Q: The target is the MTH1187 family thiamine-binding protein from Ignisphaera aggregans: MAIILELKVIPIGTSTTSLSSYIARVVESIARKGYSYILGPMGTVIEINTLDEVSLIVEDVVKCMREQGVDRVLIHVYIDVRFDKDMKPLDKVKSVEEKLKV

The starting nanobody, numbered sequentially along its chain, is: EVQLVESGGGLVQPGGSLRLSCAASGRTSSINAMAWFRQAPGQEREFVAGIHWSNGYTLYADSVRGRFTNSRDNSKNTLYLQMNSLRAEDTAVYYCAAVTSPWVNLFNPNESDFYWGQGTLVTVSS

The predicted pose of the binder on its target:
């Protein structure tokens, strides 16, 4: 089973016309946790192992926005599940996070 | 298929500045991201800073945020690292890396997806 998460994060009420600084910090959080991702103009596509990870990623987005002083955020989540493919990235994710924490 | 050559390393005093360069050659149109890593003696290689090539989104390790600036010159396919307020703990061999896979993780280099330079030594000492 392969699971692809498409994540679009829209900070609301910010004074800037650019989202790049807010989204860069979200991408850092995703990368630090060891996920593989594609960074596109409309959002971030993330390869995940289990559906439980969706809630964890969304919680991290909310935390990241609050840390940057954002008072309101809109989060779009699209989930693509493929039953004809089997992937196993979870062990690599945990190992990388432990090795990159210095 | 992608070759990377780092330069700009050297000896500098604490509080000083240094600018590293990484020139990419070969199939540079396939590059999706470039990054700097560093490795101190007896330590694992750690992420320093990286840029997603298509949109310029820049990521930093917490230990260097505010002191180091990652930038690029698209006309020369060159990645730069401006290092300010250098400290003794910044002493390391600095490696340039390039990623050609559409799937990336700049903090977790994948052996098959990353191209590496030879490294350039930075020593911060009085």

A: All structures and binding effects here are model predictions, so experiments might show something different.

Q: What does L59R, in the binder's CDR2, do in the first round?

A: Predicted affinity is far lower, so the starting design stays as the parent, the best design so far. Binder Leu59 rests against Val27 and Glu28 on a target helix. The arginine variant cannot be placed reliably, so its contacts are unknown, though a long, charged side chain probably suits the nonpolar Val27 poorly.

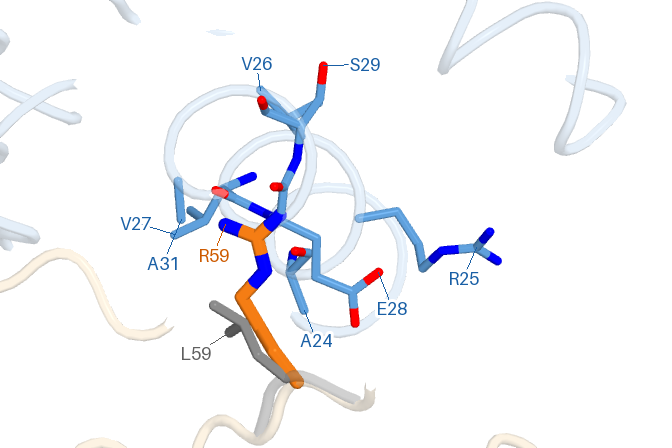
L59R laid onto the parent's pose, with the old side chain gray, the new one orange and target residues, including Val27 and Glu28, blue. Throughout, dashed lines are the polar contacts of just the one model drawn; some don't hold up in repeat predictions, and the text doesn't count them.

Q: What about N108G, in CDR3?

A: Predicted affinity is essentially unchanged, and the swap is not kept. Binder Asn108 only grazes target Gly34, and glycine makes no lasting contact. Binder Trp103 trades target Ile4 for Pro89, with no evident net effect.

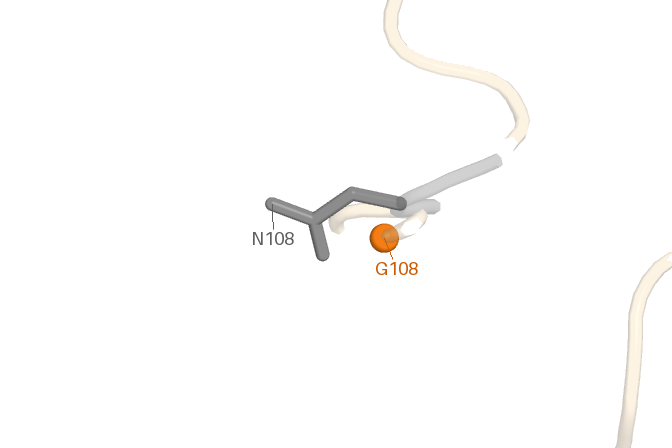
N108G, with the old binder laid onto the new pose and no target residue near enough to draw.

Q: How does T58I, in CDR2, fare?

A: The modelled interface improves, and this becomes the parent. Binder Thr58 only brushes target Ala24, and isoleucine brushes Ala24 and Glu28. Elsewhere, binder Asn55 gains contact with target Leu39, while binder Asn105 loses its hydrogen bond to the backbone of target Gly34. These contacts do not clearly explain the gain, which may be indirect.

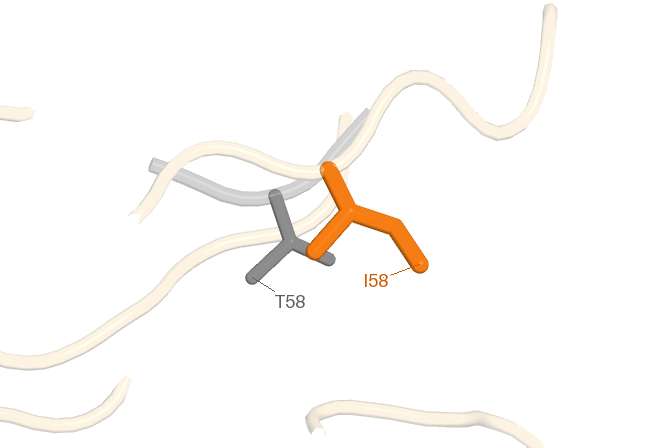
T58I, with no target residue close enough to show.

Q: What happens with F107L, in CDR3?

A: The variant is predicted to bind much more weakly, so Phe107 stays. Its ring lies against the target's helical Glu28, Ala31 and Arg32, whereas leucine reaches only Ala31 and Arg32. Binder Asn105 picks up target Tyr37, but that apparently cannot replace the broad surface of the ring.

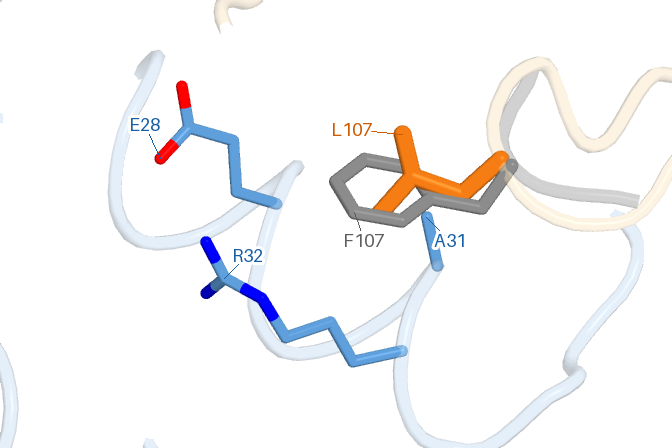
F107L beside target Glu28, Ala31 and Arg32.

Q: And Y57H, in CDR2?

A: Predicted affinity is lower, and the swap is dropped. Tyrosine and histidine both sit against target Ser20, Ile23 and Leu39, so no lost contact accounts for it. Histidine's polar ring may be a poorer match for this largely nonpolar patch.

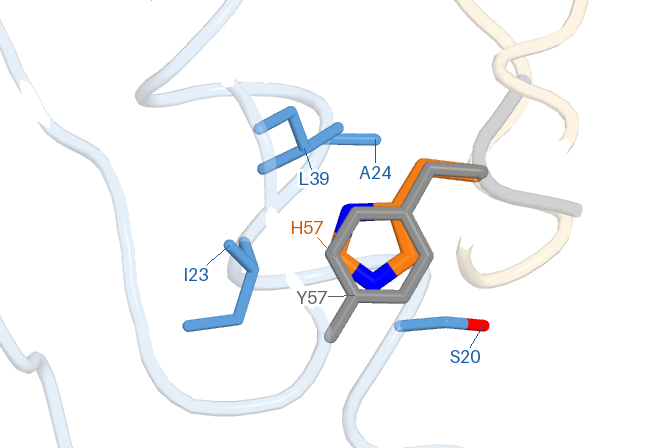
Y57H with target Ser20, Ile23, Ala24 and Leu39.

Q: What does L59S do?

A: The modelled interface deteriorates sharply, leaving the parent in place. Serine keeps leucine's contact with target Glu28 but loses Val27. A short, polar side chain probably leaves that hydrophobic spot on the helix uncovered.

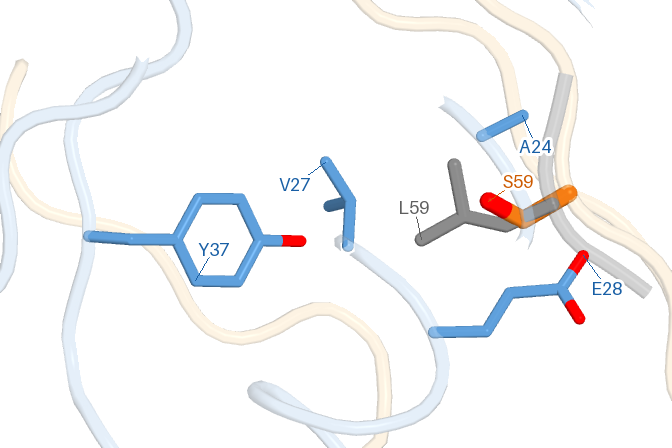
L59S near target Ala24, Val27, Glu28 and Tyr37.

Q: How does I58R compare with the parent?

A: It is predicted to bind about as tightly, and Ile58 is retained. Like isoleucine, arginine only skims target Ala24 and Glu28. Tolerance of such different chemistry suggests that this side chain points mostly away from the target.

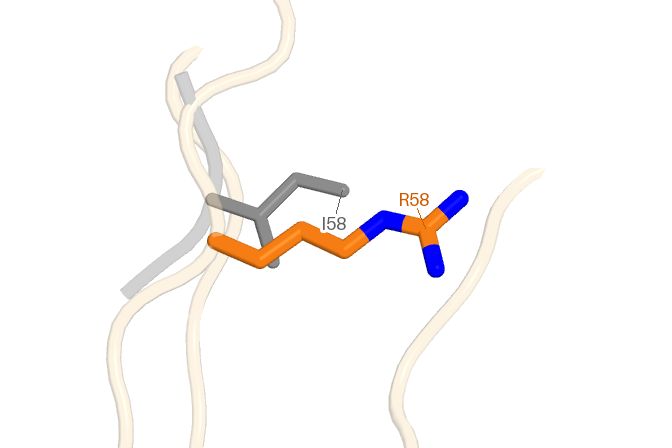
I58R, with no target residue within drawing range.

Q: What comes of Y57F?

A: This variant is predicted to bind more weakly, so the parent keeps tyrosine. Phenylalanine meets the same target residues, Ser20, Ile23 and Leu39, and the contacts leave the loss unexplained. Since the swap removes only a hydroxyl, making the ring less polar is evidently not enough to help.

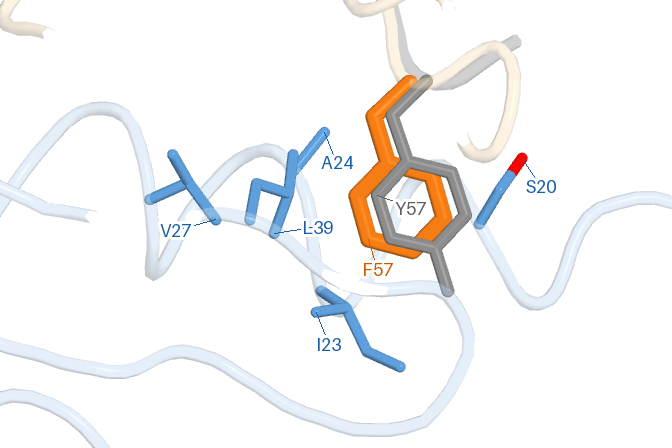
Y57F among target Ser20, Ile23, Ala24, Val27 and Leu39.

Q: What about L59Y?

A: Predicted affinity is much lower, and the swap is discarded. Tyrosine keeps target Val27 and Glu28 and adds Ala24, which binder Tyr57 now touches too. However, the backbone of binder Tyr60 loses its hydrogen bond to target Glu28, and binder Arg65 and Asn105 lose their respective contacts with target Arg25 and Tyr35. The bulkier ring may push its neighbours out of position.

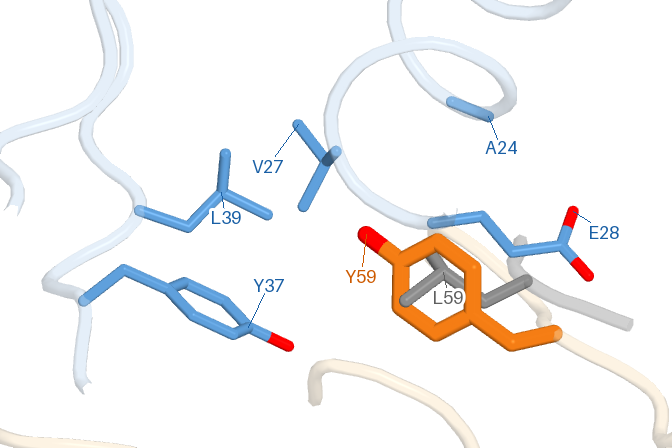
L59Y with target Ala24, Val27, Glu28, Tyr37 and Leu39.

Q: How does the round with F107R go?

A: The modelled interface deteriorates badly, so phenylalanine remains. Arginine lies against target Arg32 and Gly34 and hydrogen-bonds to the Arg32 backbone, but gives up Glu28 and Ala31. Binder Asn105 shifts from target Ala31 to Gly34, and binder Trp103 leaves target Ile4 for Pro89 and Leu90. Losing the ring and placing a positive charge beside target Arg32 plausibly unsettles CDR3.

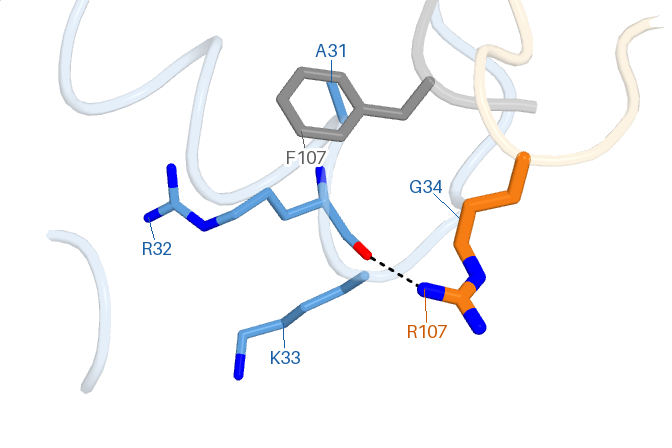
F107R, with the old binder laid onto the new pose, beside target Ala31, Arg32, Lys33 and Gly34.

Q: And L59H?

A: The design is predicted to bind far more weakly and is set aside. No dependable binding arrangement emerges, so histidine's contacts cannot be described. Its flat, polar ring may be a poor substitute for leucine against target Val27 and Glu28.

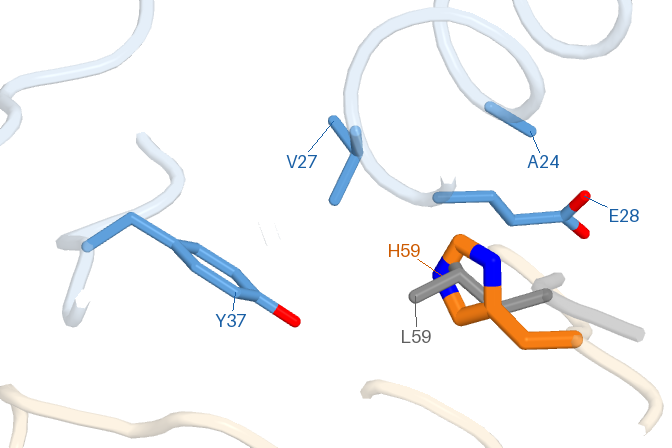
L59H near target Ala24, Val27, Glu28 and Tyr37.

Q: What does L59F give?

A: Predicted affinity is far lower, and Leu59 stays. Phenylalanine holds target Val27 and reaches Ala24 and Leu39, but lets go of Glu28, which also loses its hydrogen bond with the backbone of binder Tyr60. L59Y breaks that same bond, suggesting that the site needs leucine's shape as well as its hydrophobicity.

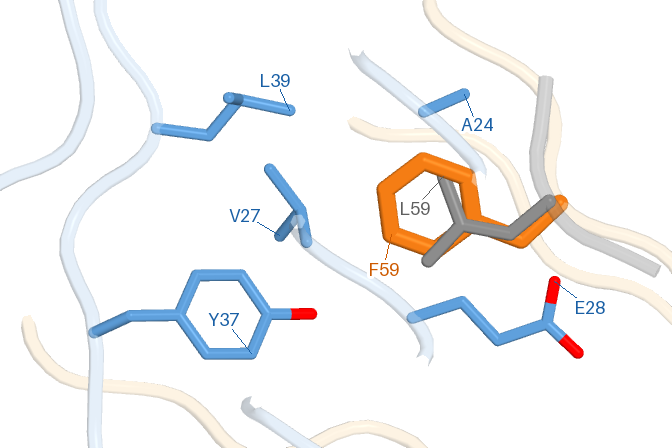
L59F among target Ala24, Val27, Glu28, Tyr37 and Leu39.

Q: What happens with N55T, in CDR2?

A: The variant is predicted to bind more tightly and becomes the parent, carrying T58I along. Binder Asn55 touches only Leu39 on a target strand, while threonine extends the contact to Gly40 and the adjoining loop residue Pro41. Its methyl group probably suits this nonpolar stretch better than an amide does.

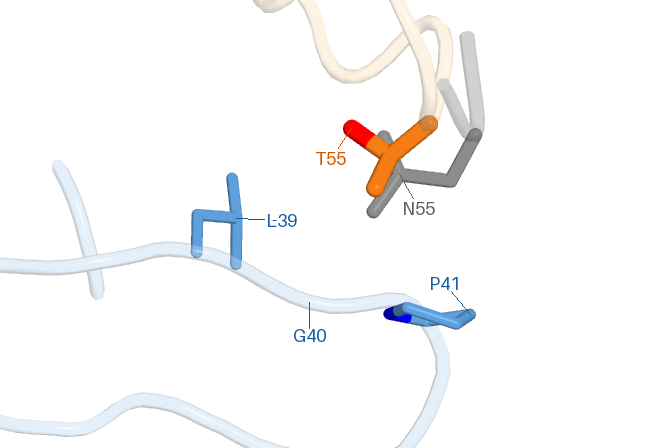
N55T beside target Leu39, Gly40 and Pro41.

Q: How does P102I, in CDR3, fare?

A: The modelled interface deteriorates greatly, so proline is kept. Binder Pro102 is only in glancing contact with target Tyr37 and Ile38, whereas isoleucine presses against Ile38. Hydrogen bonds appear between the backbone of binder Tyr60 and target Arg32, and between binder Asn105 and target Gly34 and Ser36. Yet binder Thr55 loses target Gly40 and Pro41, and binder Arg65 no longer rests on target Arg25. Proline's rigidity may hold CDR3 in a shape that seats the whole binder.

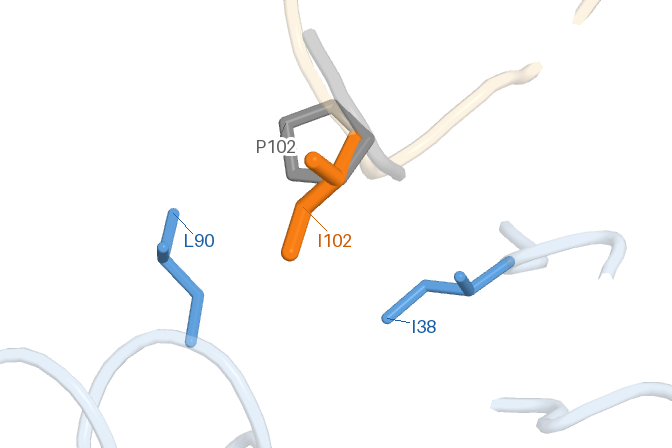
P102I with target Ile38 and Leu90.

Q: What does L59Y do on the present parent?

A: Predicted affinity is again much lower, and the parent stands. Leucine sits against target Val27 and Glu28, but this time the tyrosine variant's placement is too uncertain to assign contacts. Crowding remains a plausible cause.

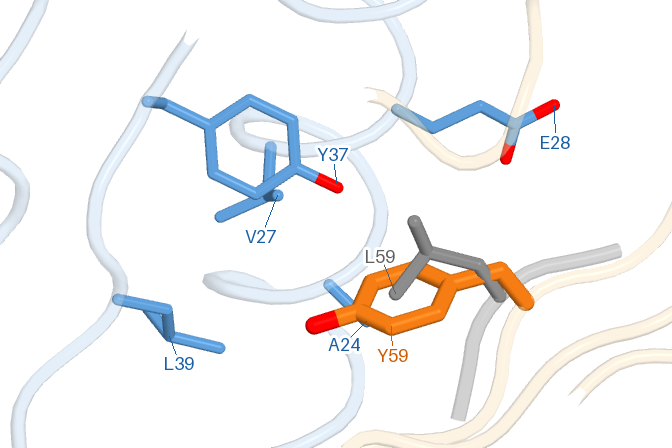
L59Y near target Ala24, Val27, Glu28, Tyr37 and Leu39.

Q: And Y57V?

A: Predicted affinity is higher, and the swap is carried forward. Binder Tyr57 lies against target Ser20, Ile23 and Leu39. Valine gives up Ser20 and Ile23, keeps Leu39 and gains Ala24. A compact, branched side chain may fit between the target's helix and strand better than any of the rings tried.

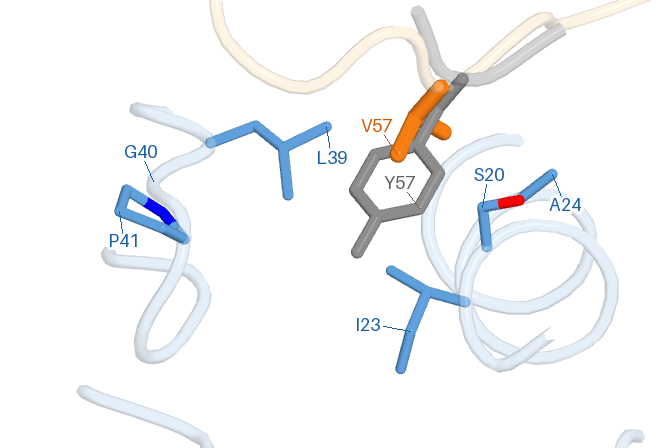
Y57V among target Ser20, Ile23, Ala24, Leu39, Gly40 and Pro41.

Q: Which design comes out best overall?

A: N55T/Y57V/T58I, which has a confidently modelled interface and is predicted to bind far more tightly than the starting design. Its sequence is: EVQLVESGGGLVQPGGSLRLSCAASGRTSSINAMAWFRQAPGQEREFVAGIHWSTGVILYADSVRGRFTNSRDNSKNTLYLQMNSLRAEDTAVYYCAAVTSPWVNLFNPNESDFYWGQGTLVTVSS

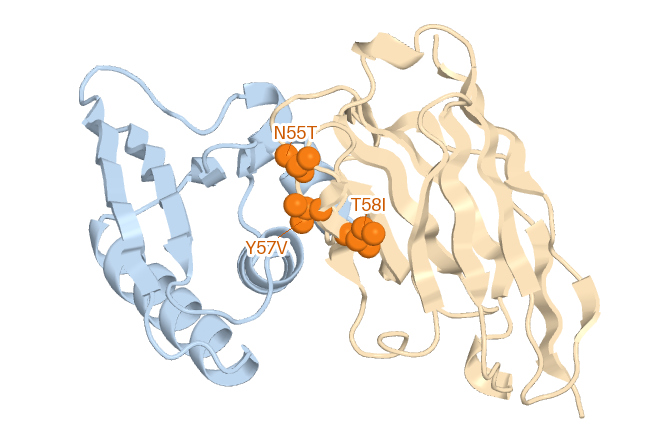
The whole final complex, with the target pale blue, the binder pale orange and the N55T/Y57V/T58I side chains as orange spheres.

Q: What does this target want from a binder?

A: The predictions favor closely fitted packing across the target's helix and neighbouring strand. On the helix, they favor binder Leu59 against target Ala24, Val27 and Glu28, and the aromatic binder Phe107 against target Glu28, Ala31 and Arg32. Around target Leu39, they favor small, branched side chains, namely binder Thr55 and Val57. At the peripheral binder position 58, isoleucine does better than threonine, and arginine does about as well as isoleucine.

Other modelled contacts come from positions never swapped, so their preferences are untested. Binder Trp103 spreads over target strand residues including Ile4, Ile38 and Val45, while binder His52 and the Val104 backbone hydrogen-bond to target Tyr37. Binder Asn105 bonds to the target backbone at Ala31 and Tyr35, and framework Asp62 and Arg65 form salt bridges with target Arg32 and Glu28, respectively.

The predictions disfavor polar, charged or aromatic replacements for binder Leu59, leucine or arginine at 107, rings at 57, and isoleucine in place of Pro102. They also disfavor added bulk that wins local contacts while disturbing others, such as the hydrogen bond between the backbone of binder Tyr60 and target Glu28.